The target is a DUF2794 domain-containing protein from Alphaproteobacteria: MSQVSNPKKSRRPLYFTRSELGLILAAYSARVAAGEWRDYALDHLTGSAAFSIFRHTHETPVYVIEKQQRHHKERPQFILRDNKRVLCKATMVQDVINHFDKLPRLISG

The starting design is an antibody Fv, heavy chain then light chain, each numbered sequentially from its own first residue: VH: QVQLQQSGTELVMPGASVKMSCKASGYTFTLDYMHWVKQRPGQGLEWIGSIQIGSGKTSHNEKFKGKATLTVDESSSTAYMQLSSLTSEDSAVYFCSRDLYTEPYMAYWGQGTSVTVSS VL: DIVLTQSPAILSVSPGERVSFSCRASQNVLVLLHWYQQRTNESPRLIIKYASQLESGIPSRFSGSGSGTDFTLSINSVESEDIADYYCQQMFDDPLTFGGGTKLELK

Here is the predicted structure of the unmutated complex.
Amino acid sequence: MSQVSNPKKSRRPLYFTRSELGLILAAYSARVAAGEWRDYALDHLTGSAAFSIFRHTHETPVYVIEKQQRHHKERPQFILRDNKRVLCKATMVQDVINHFDKLPRLISG
Amino acid sequence: QVQLQQSGTELVMPGASVKMSCKASGYTFTLDYMHWVKQRPGQGLEWIGSIQIGSGKTSHNEKFKGKATLTVDESSSTAYMQLSSLTSEDSAVYFCSRDLYTEPYMAYWGQGTSVTVSS
Amino acid sequence: DIVLTQSPAILSVSPGERVSFSCRASQNVLVLLHWYQQRTNESPRLIIKYASQLESGIPSRFSGSGSGTDFTLSINSVESEDIADYYCQQMFDDPLTFGGGTKLELK
């Protein structure tokens, strides 16, 4: 819960690039249109950014897409996880997004 | 819901500079971008560059580096583009367009500013 | 730079006909390809985002398809209000680029 203060050399929050977020949002919007997901949240911290997906309002996220970059000169890593485990790691966000078709569908039409 | 209002028509002499504005209403988020797009009469759309509202960071089409200077006054929600060393090739309509961090596509457009460079 | 090539330059069709607009990218842009309509003396208007997703308020006769390098915009039954220029645009990488446009005419 409470965090240890970083030294004063802390870096700015990590953000998704325009194209990274565009790809995430494109895939998210397709699943919203199918009625599977209802909301998302974006969080930006030093060294990480997170796109959290919610099936129902006021619940814990069912999936999180996380971008991690320890140093600004390193290649970022993208992680798809649920509440329990990492489902996919990749150096390109589209490879994480390709896992969306493998996610369980909870509403059958 | 977001409206972009651009400054009026400019008639200018070759070699001069012109500075045009694009004011946003309802515009509150620092991670959004303002884009500028050129359209010569009867021609297509050409991206000039963009500026991030909160940081002032710019990106330019290489063709327009040195030609177009992009600035933003966040307190007035107004973006500016200055075109320098005008020639007849700069006679065009110039649009501003906004994308949002969470809507990263150019969904909002100003009405355009017409610039005519005459002898 | 990513070059977007639109074909044909001009489409001349009768009302009620189906039309398709082609856009080819010089390199893979995934689904970060958007379509705009521009009527005479108007600003561009977003109609399709992410290659295939209809923008709010755009009639359902418009549709988009494709990913990677080959993209298509379709109007399944052209109406007179659809007379306009149509542009594709990639937002995959800077510099952002537009296609050269396709003019839709009724005749």

Everything said here about structure and binding is computed: a structure prediction model's score for the interface, not a laboratory assay, settles each outcome.

## Trial 1: light-chain L96D

The first variant replaces light-chain L96, in CDR-L3, with aspartate. The leucine only grazes R18, an arginine on a target helix that already forms salt bridges with heavy-chain D99 and light-chain D94. The variant is expected to be a weaker binder than the starting design, which remains the running best. D96 does form a salt bridge with target R18, and a few new heavy-chain contacts appear near the target's N-terminus, but heavy-chain Y101 loses its hydrogen bond to the backbone of target F16. A third acid around one arginine may add more repulsion than attraction.

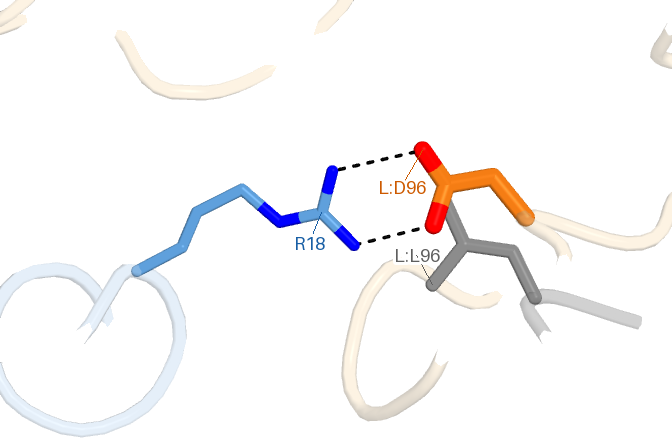
Light-chain L96D near target R18, with the old side chain in gray, the new one in orange and the target in blue. These views use one predicted model apiece and draw its polar contacts as dashes; the text counts only contacts that most of the models share.

## Trial 2: heavy-chain Y101F

Heavy-chain Y101 sits in CDR-H3. It packs against target L21, L42 and H44, and hydrogen-bonds to H44 and to the backbone of F16. The swap to phenylalanine keeps the ring and removes only the hydroxyl. This variant is expected to be a much weaker binder, so the starting design stays in place. The model no longer places the antibody on the target with confidence, leaving no new contacts to read. Because this is the only edit, the loss points to the hydroxyl, probably through the hydrogen bonding that phenylalanine's side chain cannot provide.

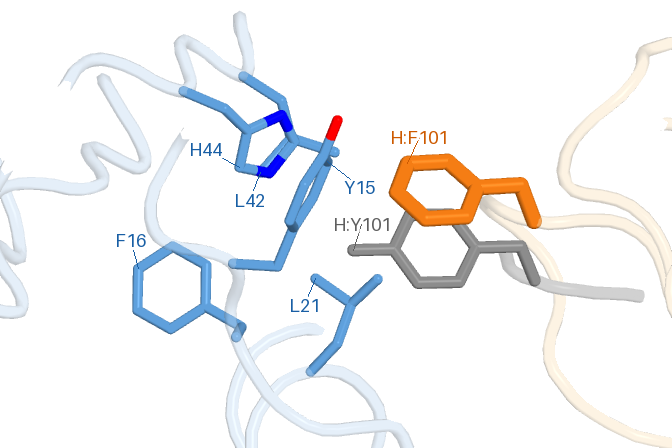
Heavy-chain Y101F beside target Y15, F16, L21, L42 and H44.

## Trial 3: heavy-chain T102D + light-chain D94T

Two swaps come together here. Heavy-chain T102, in CDR-H3, lightly touches target L25, Y40 and L42, and becomes aspartate. Light-chain D94, in CDR-L3, holds a salt bridge with target R18, and becomes threonine. The pair is expected to bind far more weakly than the running best, which is unchanged. No reliable placement on the target survives. One swap puts a charge near greasy residues and the other removes a charge that faces an arginine; either could plausibly hurt, and the trial cannot separate them.

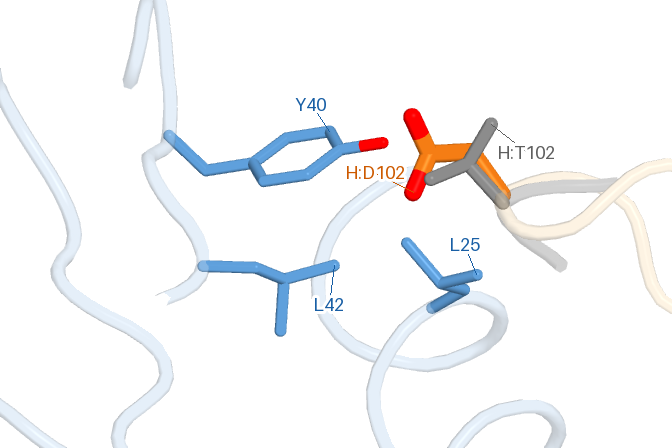
Heavy-chain T102D, laid onto the earlier design's pose, near target L25, Y40 and L42.

## Trial 4: heavy-chain Y101I + light-chain L96F

Heavy-chain Y101, with its packing and hydrogen bonds to the target, becomes isoleucine, while light-chain L96, still just grazing target R18, becomes phenylalanine. Again the forecast is a much weaker binder, and the starting design carries on. The predicted complex is too uncertain to give contacts for either new residue. Isoleucine has neither a ring nor a polar group, so it cannot replace what the tyrosine does, though the share owed to L96F is unknown.

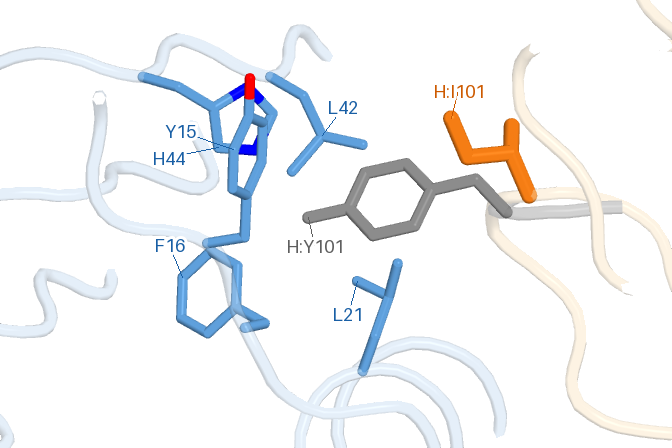
Heavy-chain Y101I, laid onto the earlier design's pose, near target Y15, F16, L21, L42 and H44.

## Trial 5: light-chain L30S + light-chain F92Y

Both swaps are in the light chain. L30, in CDR-L1, packs against target L23 and Q94, and becomes serine. F92, in CDR-L3, has slight contact with target S19, and becomes tyrosine. The variant is expected to bind about as well as the running best, and it is not carried forward. S30 keeps only a light touch on L23 and Q94, as its smaller side chain would suggest, and Y92 meets S19 much as F92 did. Either both swaps matter little or their effects cancel.

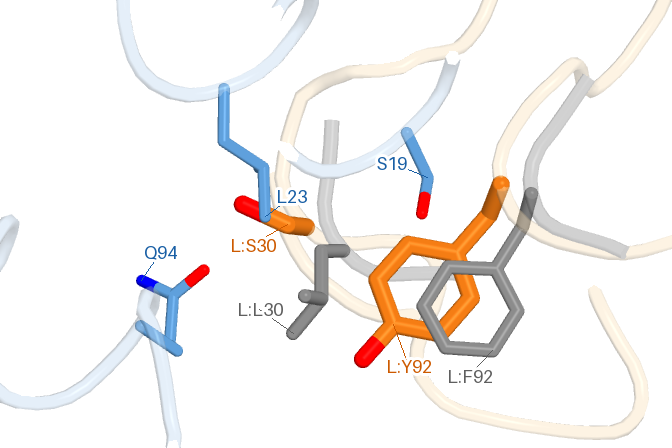
Light-chain L30S and F92Y near target S19, L23 and Q94.

## Trial 6: heavy-chain Y101W + light-chain Y50R

Heavy-chain Y101 is exchanged for tryptophan, a larger aromatic. Light-chain Y50, in CDR-L2, which packs on target G22, L25 and A26, becomes arginine. The starting design keeps its place, because this variant is expected to be a far weaker binder. The model finds no dependable way to dock it. Tryptophan may be too bulky for the space tyrosine fills, and arginine brings a charge to a largely nonpolar patch, but the two effects cannot be told apart.

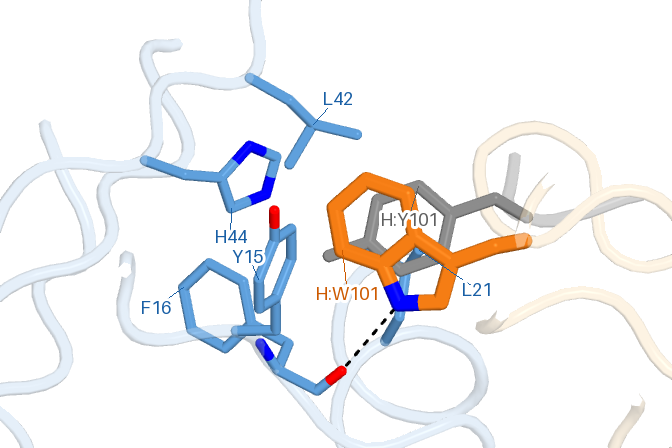
Heavy-chain Y101W near target Y15, F16, L21, L42 and H44.

## Trial 7: heavy-chain D99E

Heavy-chain D99, in CDR-H3, forms a salt bridge with target R18. The swap to glutamate keeps the negative charge and lengthens the side chain by one carbon. This variant is expected to be a stronger binder and becomes the new running best. E99 keeps the salt bridge and now also packs along R18, and light-chain M91 joins in against the same arginine. The likely reason is the extra length, which gives the acid more surface to lay against R18 without giving up its charge.

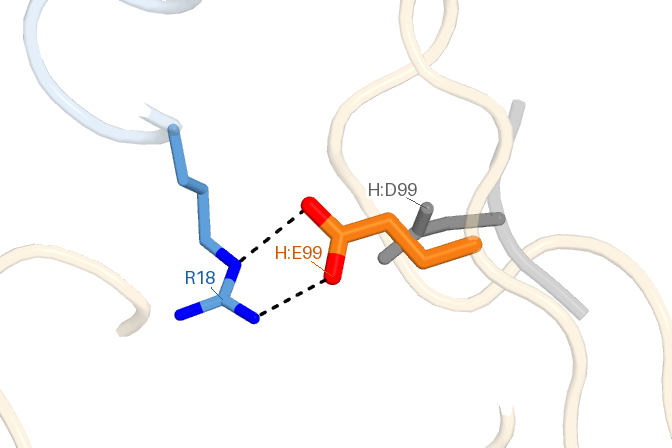
Heavy-chain D99E beside target R18.

## Trial 8: heavy-chain Y101H + light-chain Y50F

Starting now from the design with E99, heavy-chain Y101 becomes histidine and light-chain Y50 becomes phenylalanine. The tyrosines still do their earlier jobs: Y101 packs and hydrogen-bonds around target L21, L42, H44 and F16, and Y50 covers G22, L25 and A26. The result is expected to be a far weaker binder, and the E99 design is kept. F50 preserves every packing contact of Y50, whereas H101 is left with faint contact to L21 and L42. That makes the smaller, more polar histidine the likelier culprit, though not a proven one.

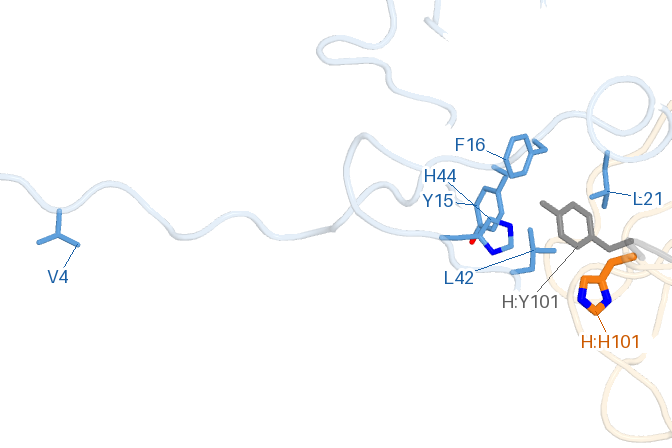
Heavy-chain Y101H near target V4, Y15, F16, L21, L42 and H44.

## Trial 9: heavy-chain S50D + light-chain L32R

Heavy-chain S50, in CDR-H2, has only marginal contact with target R18, and becomes aspartate. Light-chain L32, in CDR-L1, packs on target S19, G22 and L23, and becomes arginine. The variant is expected to be much weaker than the running best, which does not change. Its position on the target cannot be predicted with confidence. Arginine swaps a greasy contact for a positive charge in the neighbourhood of target R18, a plausible source of trouble, but S50D may contribute too.

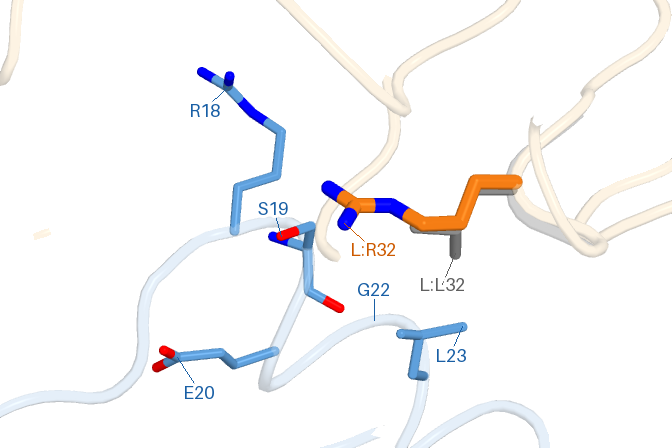
Light-chain L32R, laid onto the earlier design's pose, near target R18, S19, E20, G22 and L23.

## Trial 10: heavy-chain E99R

Heavy-chain E99, which packs on target R18 and forms a salt bridge with it, is swapped for arginine. A much weaker binder is expected, and E99 stays in the running best. The model loses its confident placement altogether. With a single edit the cause is easier to infer: two positive charges now face each other where opposite charges had paired.

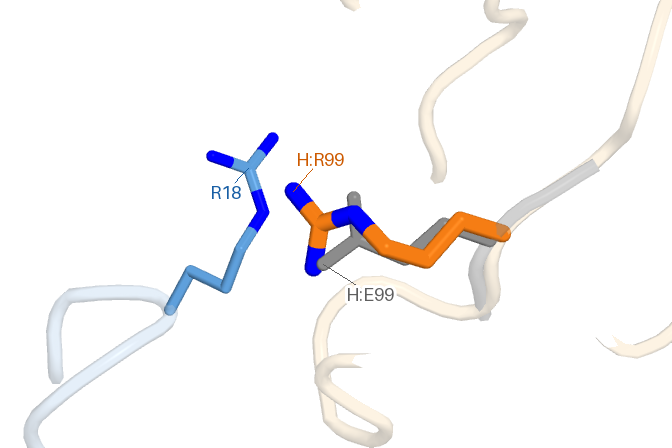
Heavy-chain E99R, laid onto the earlier design's pose, near target R18.

## Trial 11: heavy-chain L31I + light-chain L30Y

Heavy-chain L31, in CDR-H1, packs on target Y15, and becomes isoleucine, a side chain of the same size and greasiness but different branching. Light-chain L30, which packs on target L23 and Q94, becomes tyrosine. Together they are expected to make a stronger binder, so both are carried forward. Each new residue keeps its predecessor's contacts, and light-chain F92 now packs on target S19. Tyrosine's larger surface may help cover L23 and Q94, but the trial does not show which swap brings the gain.

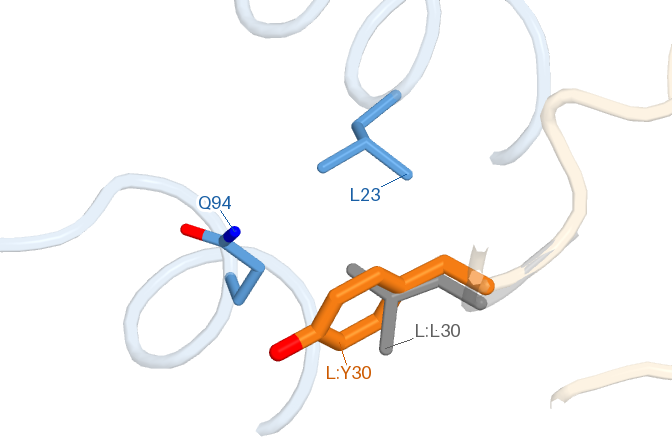
Light-chain L30Y near target L23 and Q94.

## Trial 12: heavy-chain E99D + light-chain Y30E

This variant returns heavy-chain E99, the salt-bridge partner of target R18, to aspartate, and swaps light-chain Y30, which packs on target L23 and Q94, for glutamate. It is expected to bind far more weakly, and the running best keeps E99 and Y30. The whole pose shifts: D99 has only slight contact with R18, E30 touches L23 but no longer Q94, and F92 loses S19. Since aspartate at 99 held its salt bridge in the starting design, the charged E30 may be disturbing the fit, although the pairing leaves this unsettled.

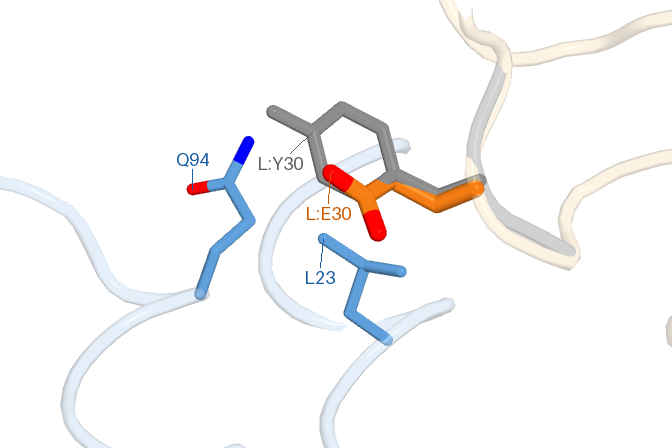
Light-chain Y30E near target L23 and Q94.

## Trial 13: light-chain Y50S + light-chain F92M

Light-chain Y50, packed on target G22, L25 and A26, becomes the much smaller serine. Light-chain F92, packed on target S19, becomes methionine. The variant is expected to be a stronger binder, and it becomes the running best. Yet the listed contacts shrink: S50 just reaches A26, and M92 only skims S19. The contacts therefore do not explain the gain, nor do they show which swap is responsible.

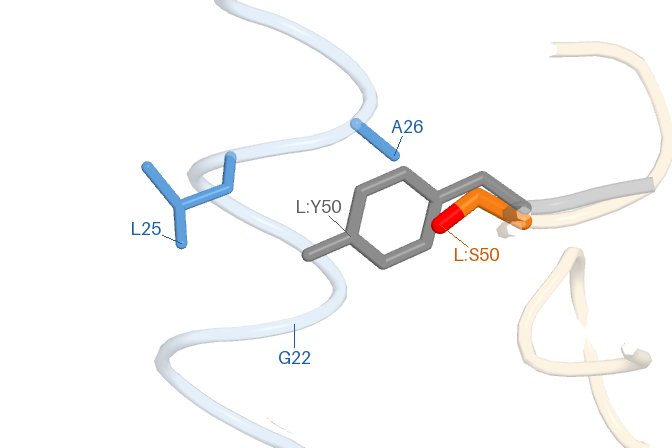
Light-chain Y50S near target G22, L25 and A26.

## Trial 14: heavy-chain P104Y + light-chain D94Q

Heavy-chain P104, in CDR-H3, packs on target L25, and becomes tyrosine. Light-chain D94, in its salt bridge with target R18, becomes glutamine, similar in polarity but without the charge. This is expected to be a far weaker binder, so P104 and D94 remain. No trustworthy pose is predicted. Losing the negative charge opposite R18 may matter, as may the bulk of tyrosine in proline's place; the trial does not say which dominates.

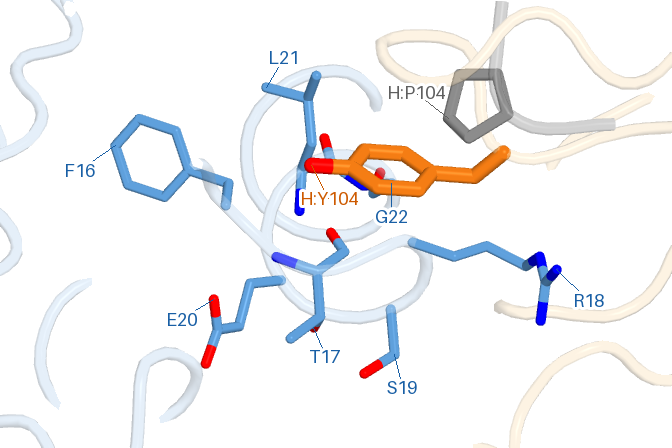
Heavy-chain P104Y, laid onto the earlier design's pose, near target F16, T17, R18, S19, E20, L21 and G22.

## Trial 15: light-chain L96Y

Light-chain L96, still only brushing target R18, is swapped on its own for tyrosine. The variant is expected to be a weaker binder than the running best, which keeps its leucine. Y96 packs on R18 and hydrogen-bonds to it, and heavy-chain Y33 and P104 gain contacts with R18 and G22. In exchange, light-chain M91 loses its packing on R18 and D94 loses its salt bridge. The larger side chain probably crowds out partners that already served R18 well.

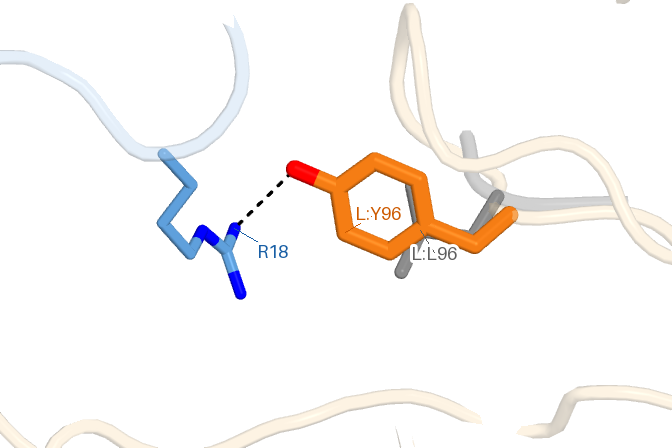
Light-chain L96Y beside target R18.

## Trial 16: heavy-chain Y101V + light-chain Q53D

Heavy-chain Y101, which in the running best also packs on target Y15, becomes valine. Light-chain Q53, in CDR-L2, hydrogen-bonds to the backbone of target A26, and becomes aspartate. A far weaker binder is expected, and neither swap is kept. V101 makes only light contact with L21 and L25, while D53 has no steady contact at all. Valine is too small and too nonpolar to stand in for tyrosine, which probably accounts for part of the loss.

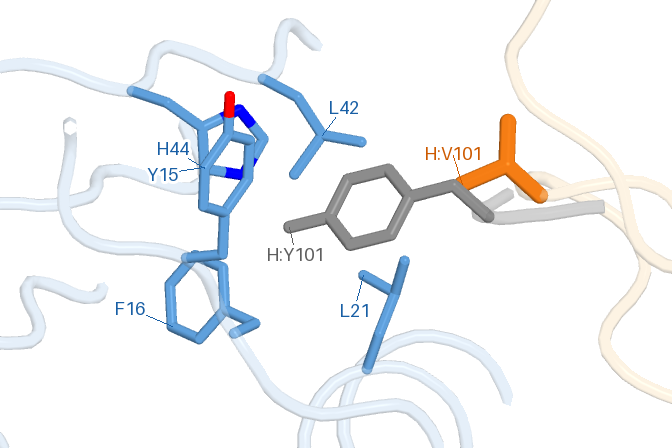
Heavy-chain Y101V near target Y15, F16, L21, L42 and H44.

## Trial 17: heavy-chain I31K + light-chain Q53L

Heavy-chain I31, packed on target Y15, becomes lysine, and light-chain Q53, hydrogen-bonded to the backbone of target A26, becomes leucine. The variant is expected to be level with the running best, which therefore stands. K31 still packs on Y15, where heavy-chain F29 joins it. L53 gives up the hydrogen bond, as a nonpolar side chain must, and packs on S29 instead, while heavy-chain Y101 loses its contact with L42. Gains and losses seem to balance.

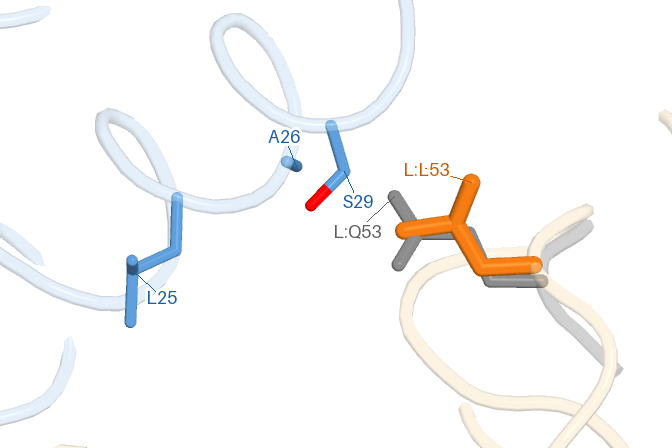
Light-chain Q53L near target L25, A26 and S29.

## Trial 18: heavy-chain Y33E + heavy-chain Y101W

Heavy-chain Y33, in CDR-H1, lightly touches target R18, and becomes glutamate. Heavy-chain Y101, with its broad packing and hydrogen bonds, becomes tryptophan. The variant is expected to be a much weaker binder, and the running best is unchanged. E33 does form a salt bridge with R18, and W101 still packs on L42 and H44, but the contacts with Y15, L21 and F16 are gone. The new salt bridge evidently does not make up for what is lost, most plausibly at position 101.

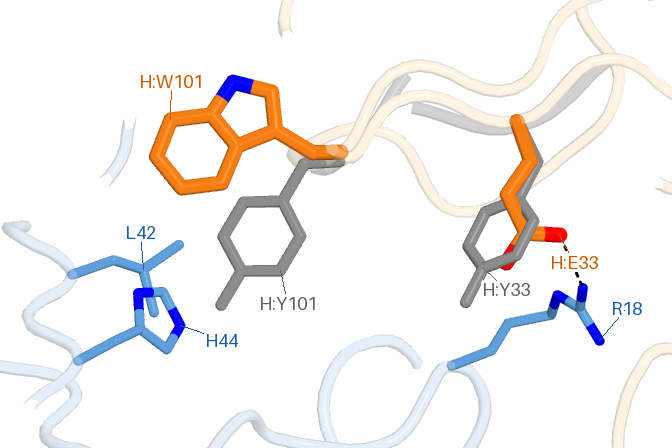
Heavy-chain Y33E and Y101W near target R18, L42 and H44, with the old binder laid onto the new pose.

## The final design

The best design overall is the variant from trial 13. It differs from the start by heavy-chain L31I and D99E and light-chain L30Y, Y50S and F92M, and is expected to be a far stronger binder than the starting design: VH: QVQLQQSGTELVMPGASVKMSCKASGYTFTIDYMHWVKQRPGQGLEWIGSIQIGSGKTSHNEKFKGKATLTVDESSSTAYMQLSSLTSEDSAVYFCSRELYTEPYMAYWGQGTSVTVSS VL: DIVLTQSPAILSVSPGERVSFSCRASQNVYVLLHWYQQRTNESPRLIIKSASQLESGIPSRFSGSGSGTDFTLSINSVESEDIADYYCQQMMDDPLTFGGGTKLELK

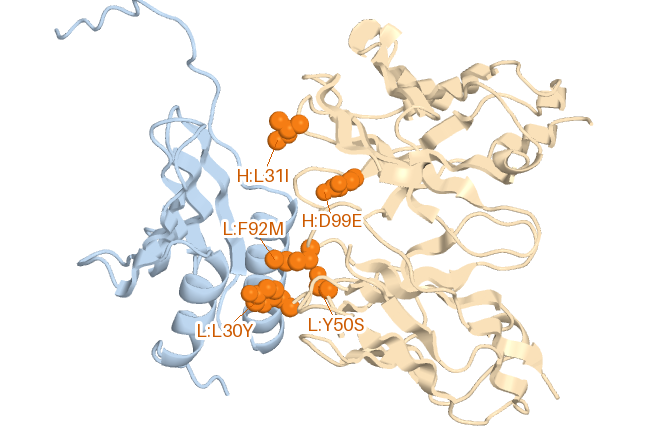
The whole final complex, with the target in pale blue, the binder in pale orange and the side chains that differ from the start as orange spheres.

## What this target wants from a binder

The predictions favor tyrosine at heavy-chain 101, where it meets target Y15, F16, L21, L42 and H44. Phenylalanine alone brings a large predicted loss, and isoleucine, tryptophan, histidine and valine all fail in paired trials. This position needs both an aromatic ring and a hydroxyl.

Target R18 calls for negative charge. At heavy-chain 99, glutamate is favored over aspartate, and arginine should be avoided. Light-chain D94 also looks worth keeping, though its replacements were only tried alongside other swaps. More contact with R18 is not automatically better: at light-chain 96, both aspartate and tyrosine gain contact there and are still predicted to weaken binding, so leucine is the safer choice.

Around target L23, greasy or aromatic light-chain residues suit best: L32, and tyrosine at 30. Charge at either position appears risky, though each such test included a second edit. Heavy-chain P104 against target L25 is likewise best left alone, with the same doubt.

Other positions look more forgiving. Heavy-chain 31 accepts leucine, isoleucine or lysine against target Y15, and light-chain 53 can apparently trade glutamine for leucine. At light-chain 50 and 92, serine and methionine are favored as a pair, for reasons the contacts do not reveal.